Eighteen Ways to Edit a Three-Helix Minibinder

The target is the cyclic diguanosine monophosphate-binding protein from Oceanospirillales.

Target sequence: MEDTRRFTRLPVTLNASLVFPDQTIDGEVHDLSLKGALMLCFSAAIPPDWRGHDGMLNLELNDGELALTMLVRIAHVEDHYTGLEFLEMGIDTISHLRRLVELNLGAEDVLQRELGMLWDNRN
Starting binder: QNYSIFRLYEIIEREIKKLKKGNEELRRRLERVIETYKETGDTRKTFEAMIEIFREINKYEEEEQ

In silico complex, binder last:
């Protein structure tokens, strides 16, 4: 069962590499949450029969100054887009993901407050 | 080729360095995995052994709480 509304999904553009035993695939992560990522793979599409295979995802933040690491499983493949499920996180990865999500929620909270102010301001 | 194995080694070594406890034990295990890889050339077994080390990192971190 799938419920994509349980976790905030962030539209991003982050350089990434996905490491398997015999190859490394470079690409960009375009959608990121606490549970997974959507990756555009540059050179070659991941074969659909690789669903369920595990790999190591390395994401670059801050123009490469920070790298986030997680063990992932291929959940689905659509052309050059690959959906990745996070299985394990590196030590600092969960903290950085939470911070990204919290900053996004903070911006949404501000917007919700501003809309509420507009609603109340009728006089 | 063995680029993926050594890229994975670099990633896992970086993560091991962040631990307060178990750093030395996991580093020794990682070095042993690489030495075995250099002797056998078995990329799949090496990859799986490295992933197991990565999972052990989380166990050490959880025990620190």

Every structure and every binding outcome described here was computed, not measured.

1. If Arg7Ala, Ile11Phe, Glu15Pro and Glu61Leu are engineered into this binder, the target is predicted to find it a looser partner. The starting design stayed the parent. On the first helix, Ile11 had rested against the target's Met56 and Thr69; Phe11 sat against Val19 and Asn58 instead. Glu15 had contacted Thr69 and hydrogen-bonded to the backbone of Ile91, and Pro15 reached nothing steadily. Ala7 and Leu61, the latter on the third helix, made only light contact. Asn58 and Arg55 gained polar contacts with Gly90 and Glu88, but not enough to compensate. A likely factor is that proline has no polar side chain to replace glutamate's hydrogen bond.

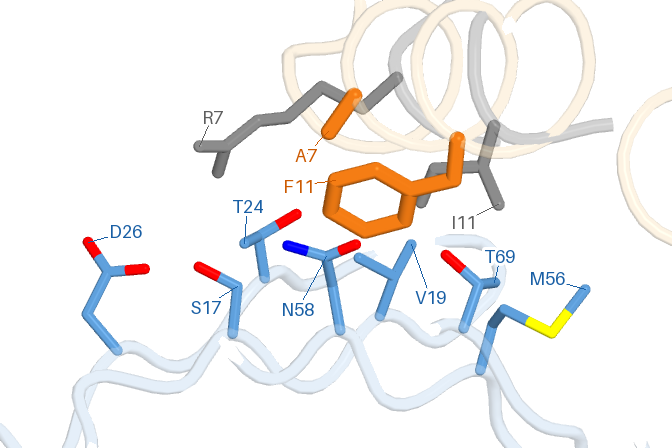
Arg7Ala and Ile11Phe near the target's Val19, Met56, Asn58 and Thr69, with the old side chains in gray, the new ones in orange and the target's residues in blue. Dashes in these pictures mark polar contacts in a single prediction; only those that persist from model to model count as bonds in the text.

2. Should Leu8Trp and Ile51Trp be adopted, the target is predicted to be held far more weakly. The parent was kept. Leu8, on the first helix, had sat against the target's Met56, and Ile51, on the third, against Leu71. With both tryptophans in place, the model could not settle on a way for the two proteins to dock, so there are no new contacts to compare. Tryptophan is much bulkier than leucine or isoleucine, and crowding is a reasonable inference, though the two swaps cannot be told apart.

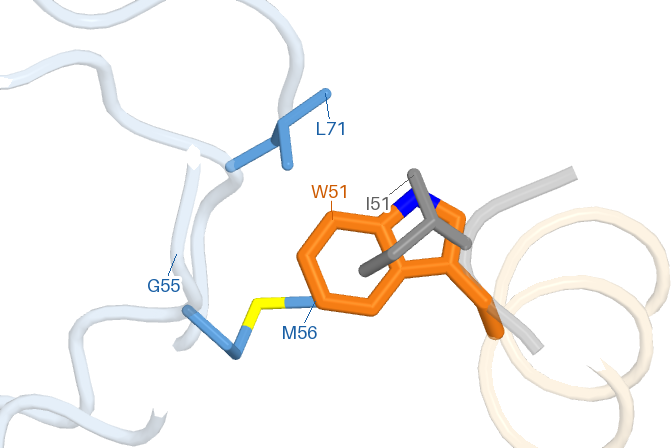
Ile51Trp beside the target's Gly55, Met56 and Leu71.

3. With Ser4Asp, Arg14His, Leu19His and Asn58Val, the binder was predicted to hold the target far less firmly. It did not replace the parent. Near the start of the first helix, Asp4 kept Ser4's hydrogen bonds to Thr24 and to the backbone of Gln23, but lost the one to the backbone of Phe20. Arg14 had hydrogen-bonded to Asn58 and Thr69, and Leu19 had touched Ile91; neither histidine made steady contact. On the third helix, Val58 leaned on Met89 where the binder's Asn58 had hydrogen-bonded to Glu88. Valine's side chain cannot form hydrogen bonds, which may be part of the cost.

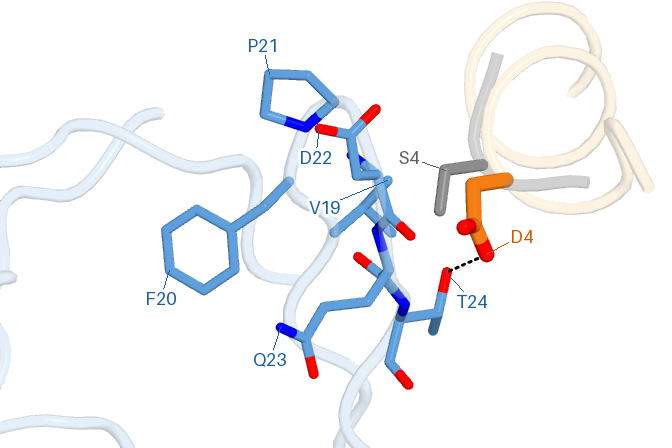
Ser4Asp near the target's Phe20, Asp22, Gln23 and Thr24.

4. If Phe54Leu and Glu61Tyr are engineered in, the target is predicted to find the binder a looser partner. The parent held its place. In the middle of the third helix, Phe54 had lain across a broad patch of the target running from Met56 and Thr69 to Met89 and Gly90. Leu54 kept only Met56. Further along, Tyr61 stayed against Ile91 and added a hydrogen bond to Asp92, so that end of the helix looked no poorer. The probable weak point is Leu54, which is smaller than phenylalanine and has no aromatic ring.

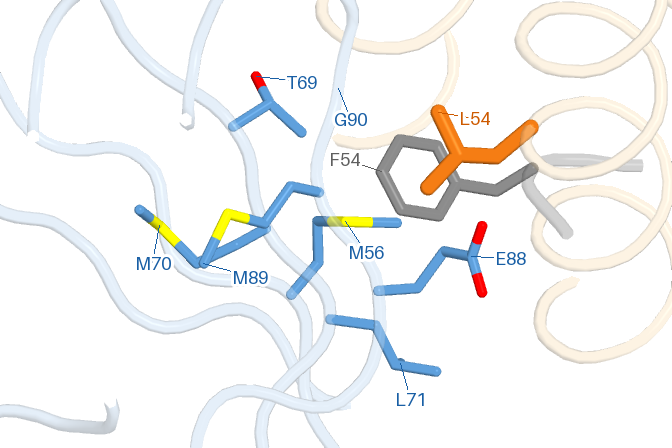
Phe54Leu near the target's Met56, Thr69, Leu71, Glu88 and Met89.

5. Should Arg7Lys, Ile11Leu, Lys20Pro and Leu26Ile be adopted, the target is predicted to be held about equally tightly. With no gain, the parent was retained. Lys7 settled against the target's Val19, where Arg7 had only grazed Thr24. Leu11 kept Met56 and exchanged Thr69 for Asn58. Positions 20, in a loop, and 26, on the second helix, touched nothing on the target before or after. The two swaps at the interface were like for like, one positive charge for another and one greasy side chain for another, which fits the flat result.

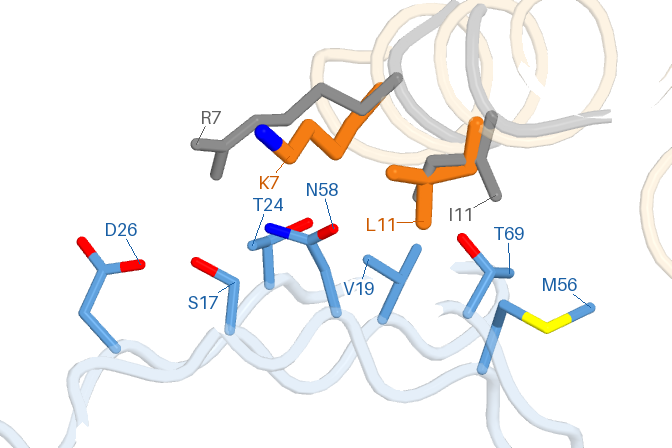
Arg7Lys and Ile11Leu near the target's Val19, Thr24, Met56 and Asn58.

6. With Ser4Val, Ile11Gln, Glu15Asn and Asn58Glu, the binder was predicted to hold the target far less firmly. The parent carried on unchanged. Three of these positions line the first helix, where Ser4 had hydrogen-bonded around Thr24, Ile11 had covered Met56 and Thr69, and Glu15 had bonded to the backbone of Ile91. The fourth, Asn58, had bonded to Glu88 from the third helix. No dependable docked arrangement emerged, so the new contacts are unknown. One plausible contributor is Val4, whose side chain cannot make serine's hydrogen bonds.

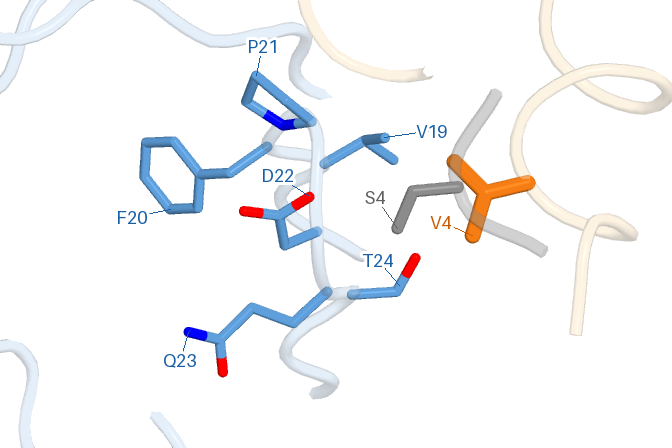
Ser4Val near the target's Phe20, Gln23 and Thr24.

7. If Arg14His, Glu15Val, Lys18Val and Asn58Lys are engineered in, the target is predicted to find the binder a far looser partner. The parent was not displaced. His14 lost the hydrogen bonds to the target's Asn58 and Thr69. Val15 merely brushed Thr69, and Val18 no longer reached Ile91. On the third helix, Lys58 made only slight contact with Glu88, despite the opposite charges. Much of the first helix's grip had gone, perhaps because valine offers neither the charge nor the hydrogen bonding of the glutamate and lysine it replaced.

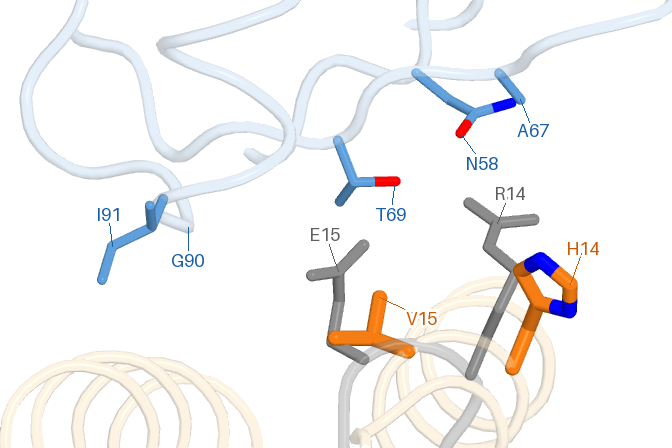
Arg14His and Glu15Val near the target's Asn58, Thr69 and Ile91.

8. Should Phe47Leu and Phe54Leu be adopted, the target is predicted to be held far more weakly. The parent remained. Both positions are on the third helix. Phe47 had sat against the target's Val19, Phe20 and Pro21, and Phe54 had covered the patch around Met56, Thr69 and Met89. With both rings gone, the model found no convincing placement for the binder. Leucine is greasy too, but smaller and not aromatic, so lost coverage is the likeliest explanation. The two swaps were not tested apart here.

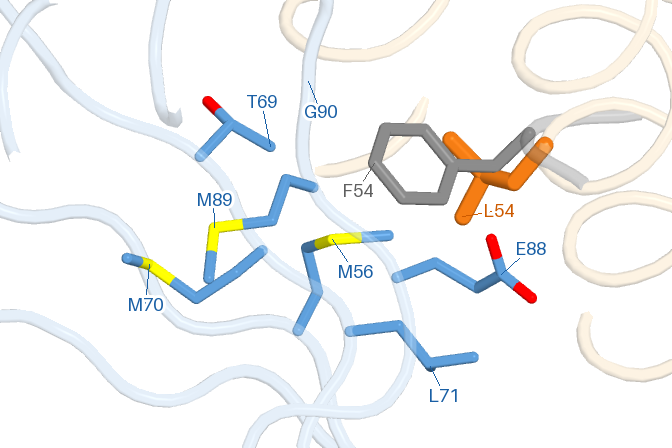
Phe54Leu, laid onto the parent's pose, near the target's Met56, Thr69, Leu71 and Met89.

9. With Ser4Thr, Ile5Phe, Glu15Pro and Phe54Glu, the binder was predicted to hold the target far less firmly. The parent was kept. The binder also docked differently, which blurs any comparison residue by residue. Thr4 still touched Gln23 and bonded to the backbone of Thr24, but lost serine's other hydrogen bonds. Phe5 and Pro15 made no steady contact. Glu54 replaced a broad greasy contact with a negative charge near the target's Asp92. Repulsion between those two acids probably counted against the design.

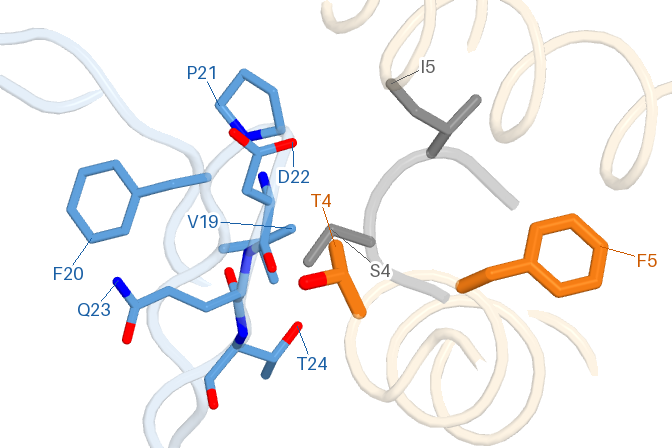
Ser4Thr and Ile5Phe near the target's Phe20, Pro21, Gln23 and Thr24.

10. If Asn2Arg and Phe54Tyr are engineered in, the target is predicted to find the binder a tighter partner. This candidate became the new parent. Position 2, at the start of the first helix, touched nothing on the target with either residue. Tyr54 kept its contact with Met56 and gained a hydrogen bond to the backbone of Thr69, while giving up much of phenylalanine's wider coverage. Elsewhere, Arg55 formed a salt bridge with Glu88, while Glu15 and Lys18 lost contacts. Tyrosine keeps the aromatic ring and adds a hydroxyl, a likely source of the gain, though Asn2Arg came with it and cannot be ruled out.

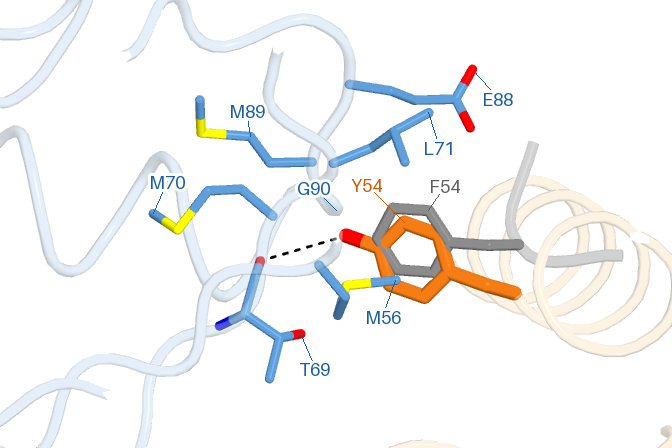
Phe54Tyr near the target's Met56, Thr69, Leu71 and Glu88.

11. Should Ser4Asn, Glu15Tyr, Arg55Lys and Glu61Leu be adopted, the target is predicted to be held far more weakly. The parent, now carrying Arg2 and Tyr54, stayed. Asn4 still hydrogen-bonded to Thr24 and to nearby backbone, though no longer to that of Gln23. Tyr15 sat more squarely on Thr69. On the third helix, Lys55 touched Glu88 without the salt bridge Arg55 had made, and Leu61 only skimmed Ile91, where Glu61 had bonded to the backbone of Ile91 and Asp92. The lost salt bridge may have contributed, but the contacts do not fully explain so large a drop.

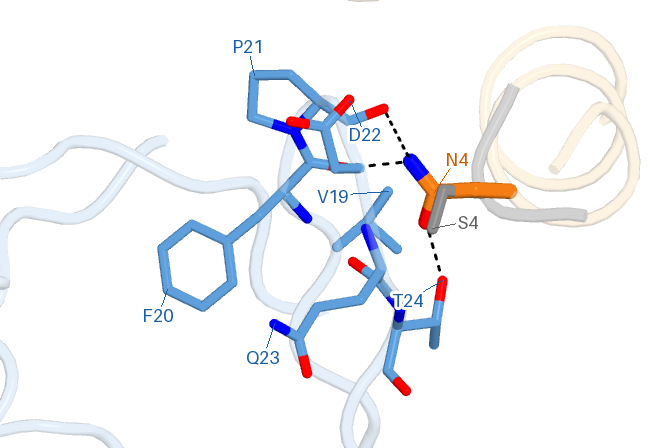
Ser4Asn near the target's Phe20, Pro21, Gln23 and Thr24.

12. With Ser4Leu, Arg14Thr, Glu61Leu and Glu62Val, the binder was predicted to hold the target far less firmly. The parent was unchanged. Ser4 had hydrogen-bonded to Thr24 and to the backbone of Gln23, and Arg14 to Asn58. At the far end of the third helix, Glu61 and Glu62 had both touched Ile91. The modelling gave no trustworthy docked position for this version, so its contacts cannot be read. Leucine's side chain cannot replace serine's hydrogen bonds, which is one plausible part of the loss.

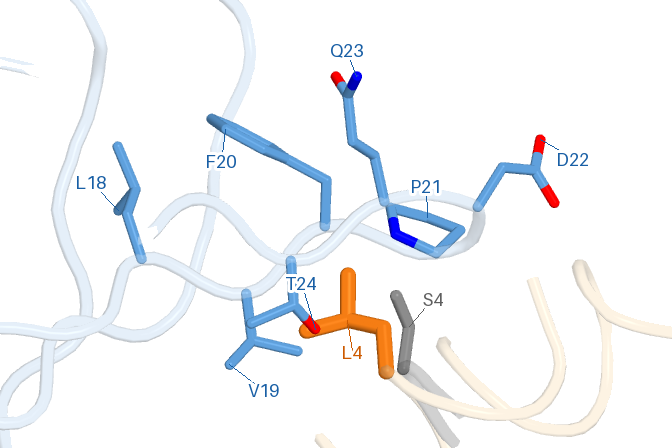
Ser4Leu, laid onto the parent's pose, near the target's Phe20, Gln23 and Thr24.

13. If Lys18Leu and Tyr54Leu are engineered in, the target is predicted to find the binder a far looser partner. The parent kept its place. Lys18 had only skimmed the target's Ala67, and Leu18 touched nothing steadily. Leu54 rested on Met56 and Thr69, but the hydrogen bond to the backbone of Thr69 was gone. Arg7 and Arg14 also lost their contacts with Val19 and Asn58. Leucine lacks both tyrosine's ring and its hydroxyl, so position 54 is the likelier culprit, though the pair was not separated.

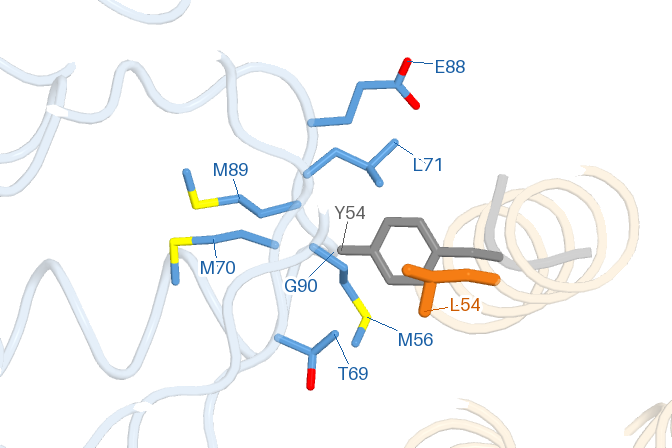
Tyr54Leu near the target's Met56, Thr69 and Leu71.

14. Should Asn58Phe and Gln65Phe be adopted, the target is predicted to be held more weakly. The parent was retained. On the third helix, Phe58 pressed against the target's Glu88, Met89 and Gly90, which Asn58 had only grazed. Phe65, in the loop at the end of the chain, stayed on Ile91 as Gln65 had. Tyr54 even gained contacts with Thr69 and Leu71, while Arg7 lost Val19. On contacts alone this looks like an improvement, so they do not explain the result.

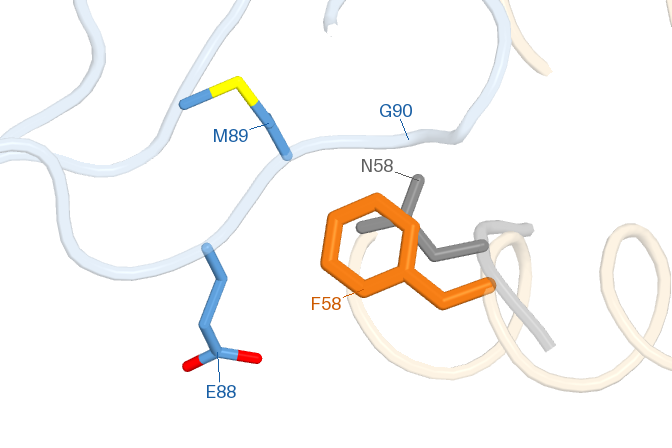
Asn58Phe near the target's Glu88, Met89 and Gly90.

15. With Arg29Lys, Ile34Phe, Thr43Ala and Glu61Leu, the binder was predicted to hold the target more firmly. It became the new parent. Positions 29 and 34, on the second helix, touched nothing on the target before or after. At the start of the third helix, Ala43 nestled against Pro21, which Thr43 had only grazed. Leu61 gave up Glu61's hydrogen bonds and just skimmed Ile91 and Asp92, while Lys18 moved onto Asp92. Removing a negative charge from beside Asp92 may have helped, but Glu61Leu had also appeared in weaker candidates, so it cannot take the credit alone.

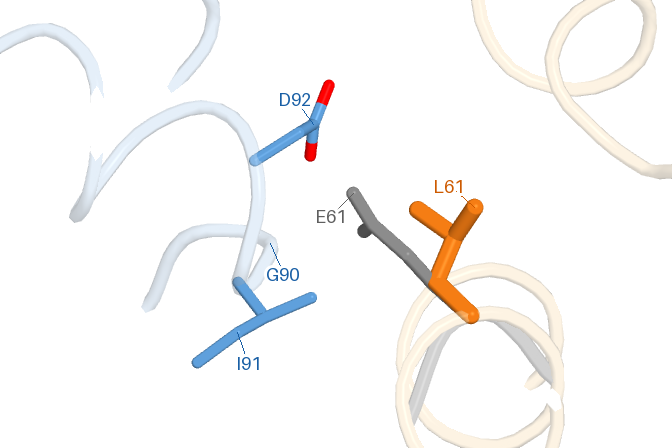
Glu61Leu near the target's Gly90, Ile91 and Asp92.

16. If Arg14Met, Lys18Glu, Phe47His and Leu61Ile are engineered in, the target is predicted to find the binder a far looser partner. The parent stayed. Met14 lost the hydrogen bond to the target's Asn58. Glu18 replaced a salt bridge with Asp92 by a like charge close to it. His47 still touched Phe20 and Pro21 but not Gly55, and Ile61 sat more firmly on Ile91 than Leu61 had. The charge reversal at position 18 is the plainest suspect, since two acids repel.

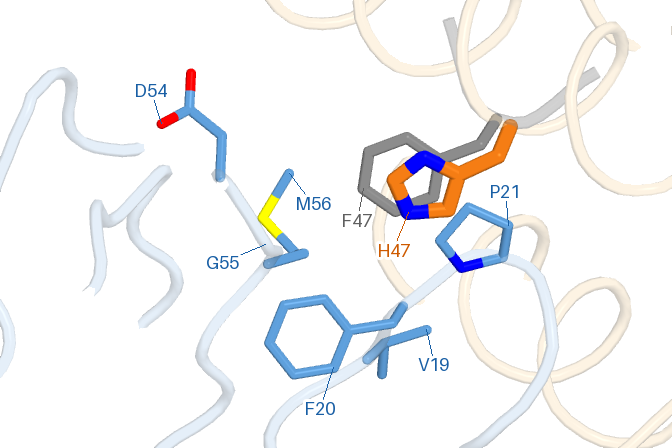
Phe47His near the target's Phe20, Pro21 and Gly55.

17. Should Ser4Trp, Glu15Asp, Ile51Leu and Arg55Tyr be adopted, the target is predicted to be held far more weakly. The parent was kept. Ser4 had hydrogen-bonded around Thr24, Glu15 to Thr69, and Ile51 had sat on Leu71. Arg55 had formed a salt bridge with Glu88. The altered binder could not be placed with any certainty, so the new contacts are unknown. Tyrosine carries no positive charge to pair with Glu88, which may account for some of the loss.

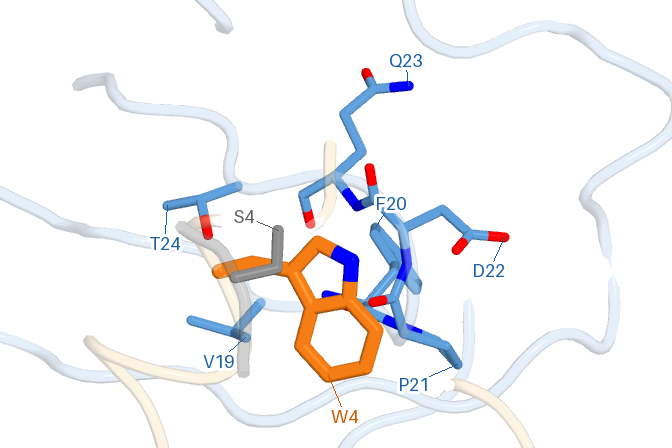
Ser4Trp, laid onto the parent's pose, near the target's Phe20, Gln23 and Thr24.

18. With Arg14Pro, Lys18Arg, Ile51Asn and Leu61Glu, the binder was predicted to hold the target far less firmly. The parent held. Arg14 had bonded to the target's Asn58, Lys18 had paired with Asp92, and Ile51 had sat against Leu71. Glu61 would return an acid to the neighborhood of Asp92. No reliable docking was found. Asn51 puts a polar side chain where a greasy one had met leucine, a likely handicap, although the other swaps may matter as much.

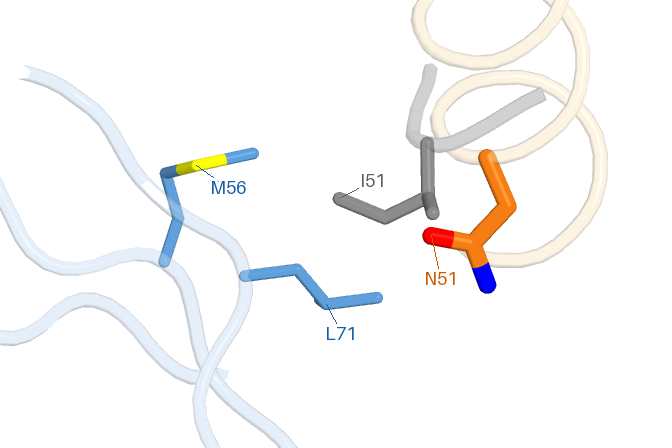
Ile51Asn, laid onto the parent's pose, near the target's Met56 and Leu71.

The overall best is the candidate from paragraph 15, which combines Asn2Arg, Arg29Lys, Ile34Phe, Thr43Ala, Phe54Tyr and Glu61Leu. It is predicted to bind far better than the starting design.

Final binder: QRYSIFRLYEIIEREIKKLKKGNEELRRKLERVFETYKETGDARKTFEAMIEIYREINKYLEEEQ

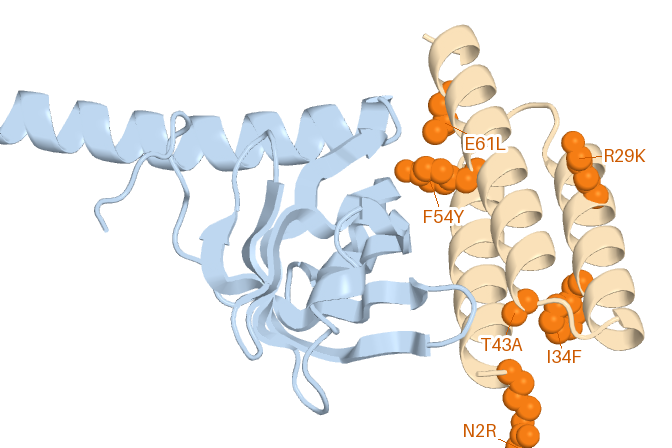
The whole final complex, with the target in pale blue, the binder in pale orange and the side chains that differ from the start shown as orange spheres.

What this target wants from a binder

The predictions favor a greasy, partly aromatic center with polar and charged contacts around it. Position 54 is the clearest case. It faces the target's Met56 and Thr69, and wants an aromatic ring, preferably tyrosine; every candidate with leucine or glutamate there fared worse. Position 47, against Phe20 and Pro21, appears to want phenylalanine. Positions 8, 11 and 51 suit medium-sized greasy side chains. Leucine at 11 was tolerated, while tryptophan at 8 and 51 came with large losses.

Around that center, Ser4 hydrogen-bonds near Thr24, and none of its replacements, polar, greasy or bulky, appeared in an improved candidate. The same holds for Arg14 near Asn58, Glu15 near Thr69 and Asn58 near Glu88. Arg55 pairs with Glu88 and Lys18 with Asp92, so positive charge suits both places, although Lys55 and Arg18 also sat in weaker candidates. Near Pro21, a small alanine at 43 was part of an improvement.

Position 61 is less settled. Leucine there belongs to the best design, but it also appeared in weaker ones, so its value seems to depend on its surroundings.

What to avoid, then, is shrinking the aromatics, placing acids close to Asp92 without good reason, and trading the hydrogen-bonding residues of the first helix for greasy ones. Most swaps were tested in groups, so these are leanings rather than rules. Contacts are also an imperfect guide: Phe58 gained them and was still predicted to bind less well.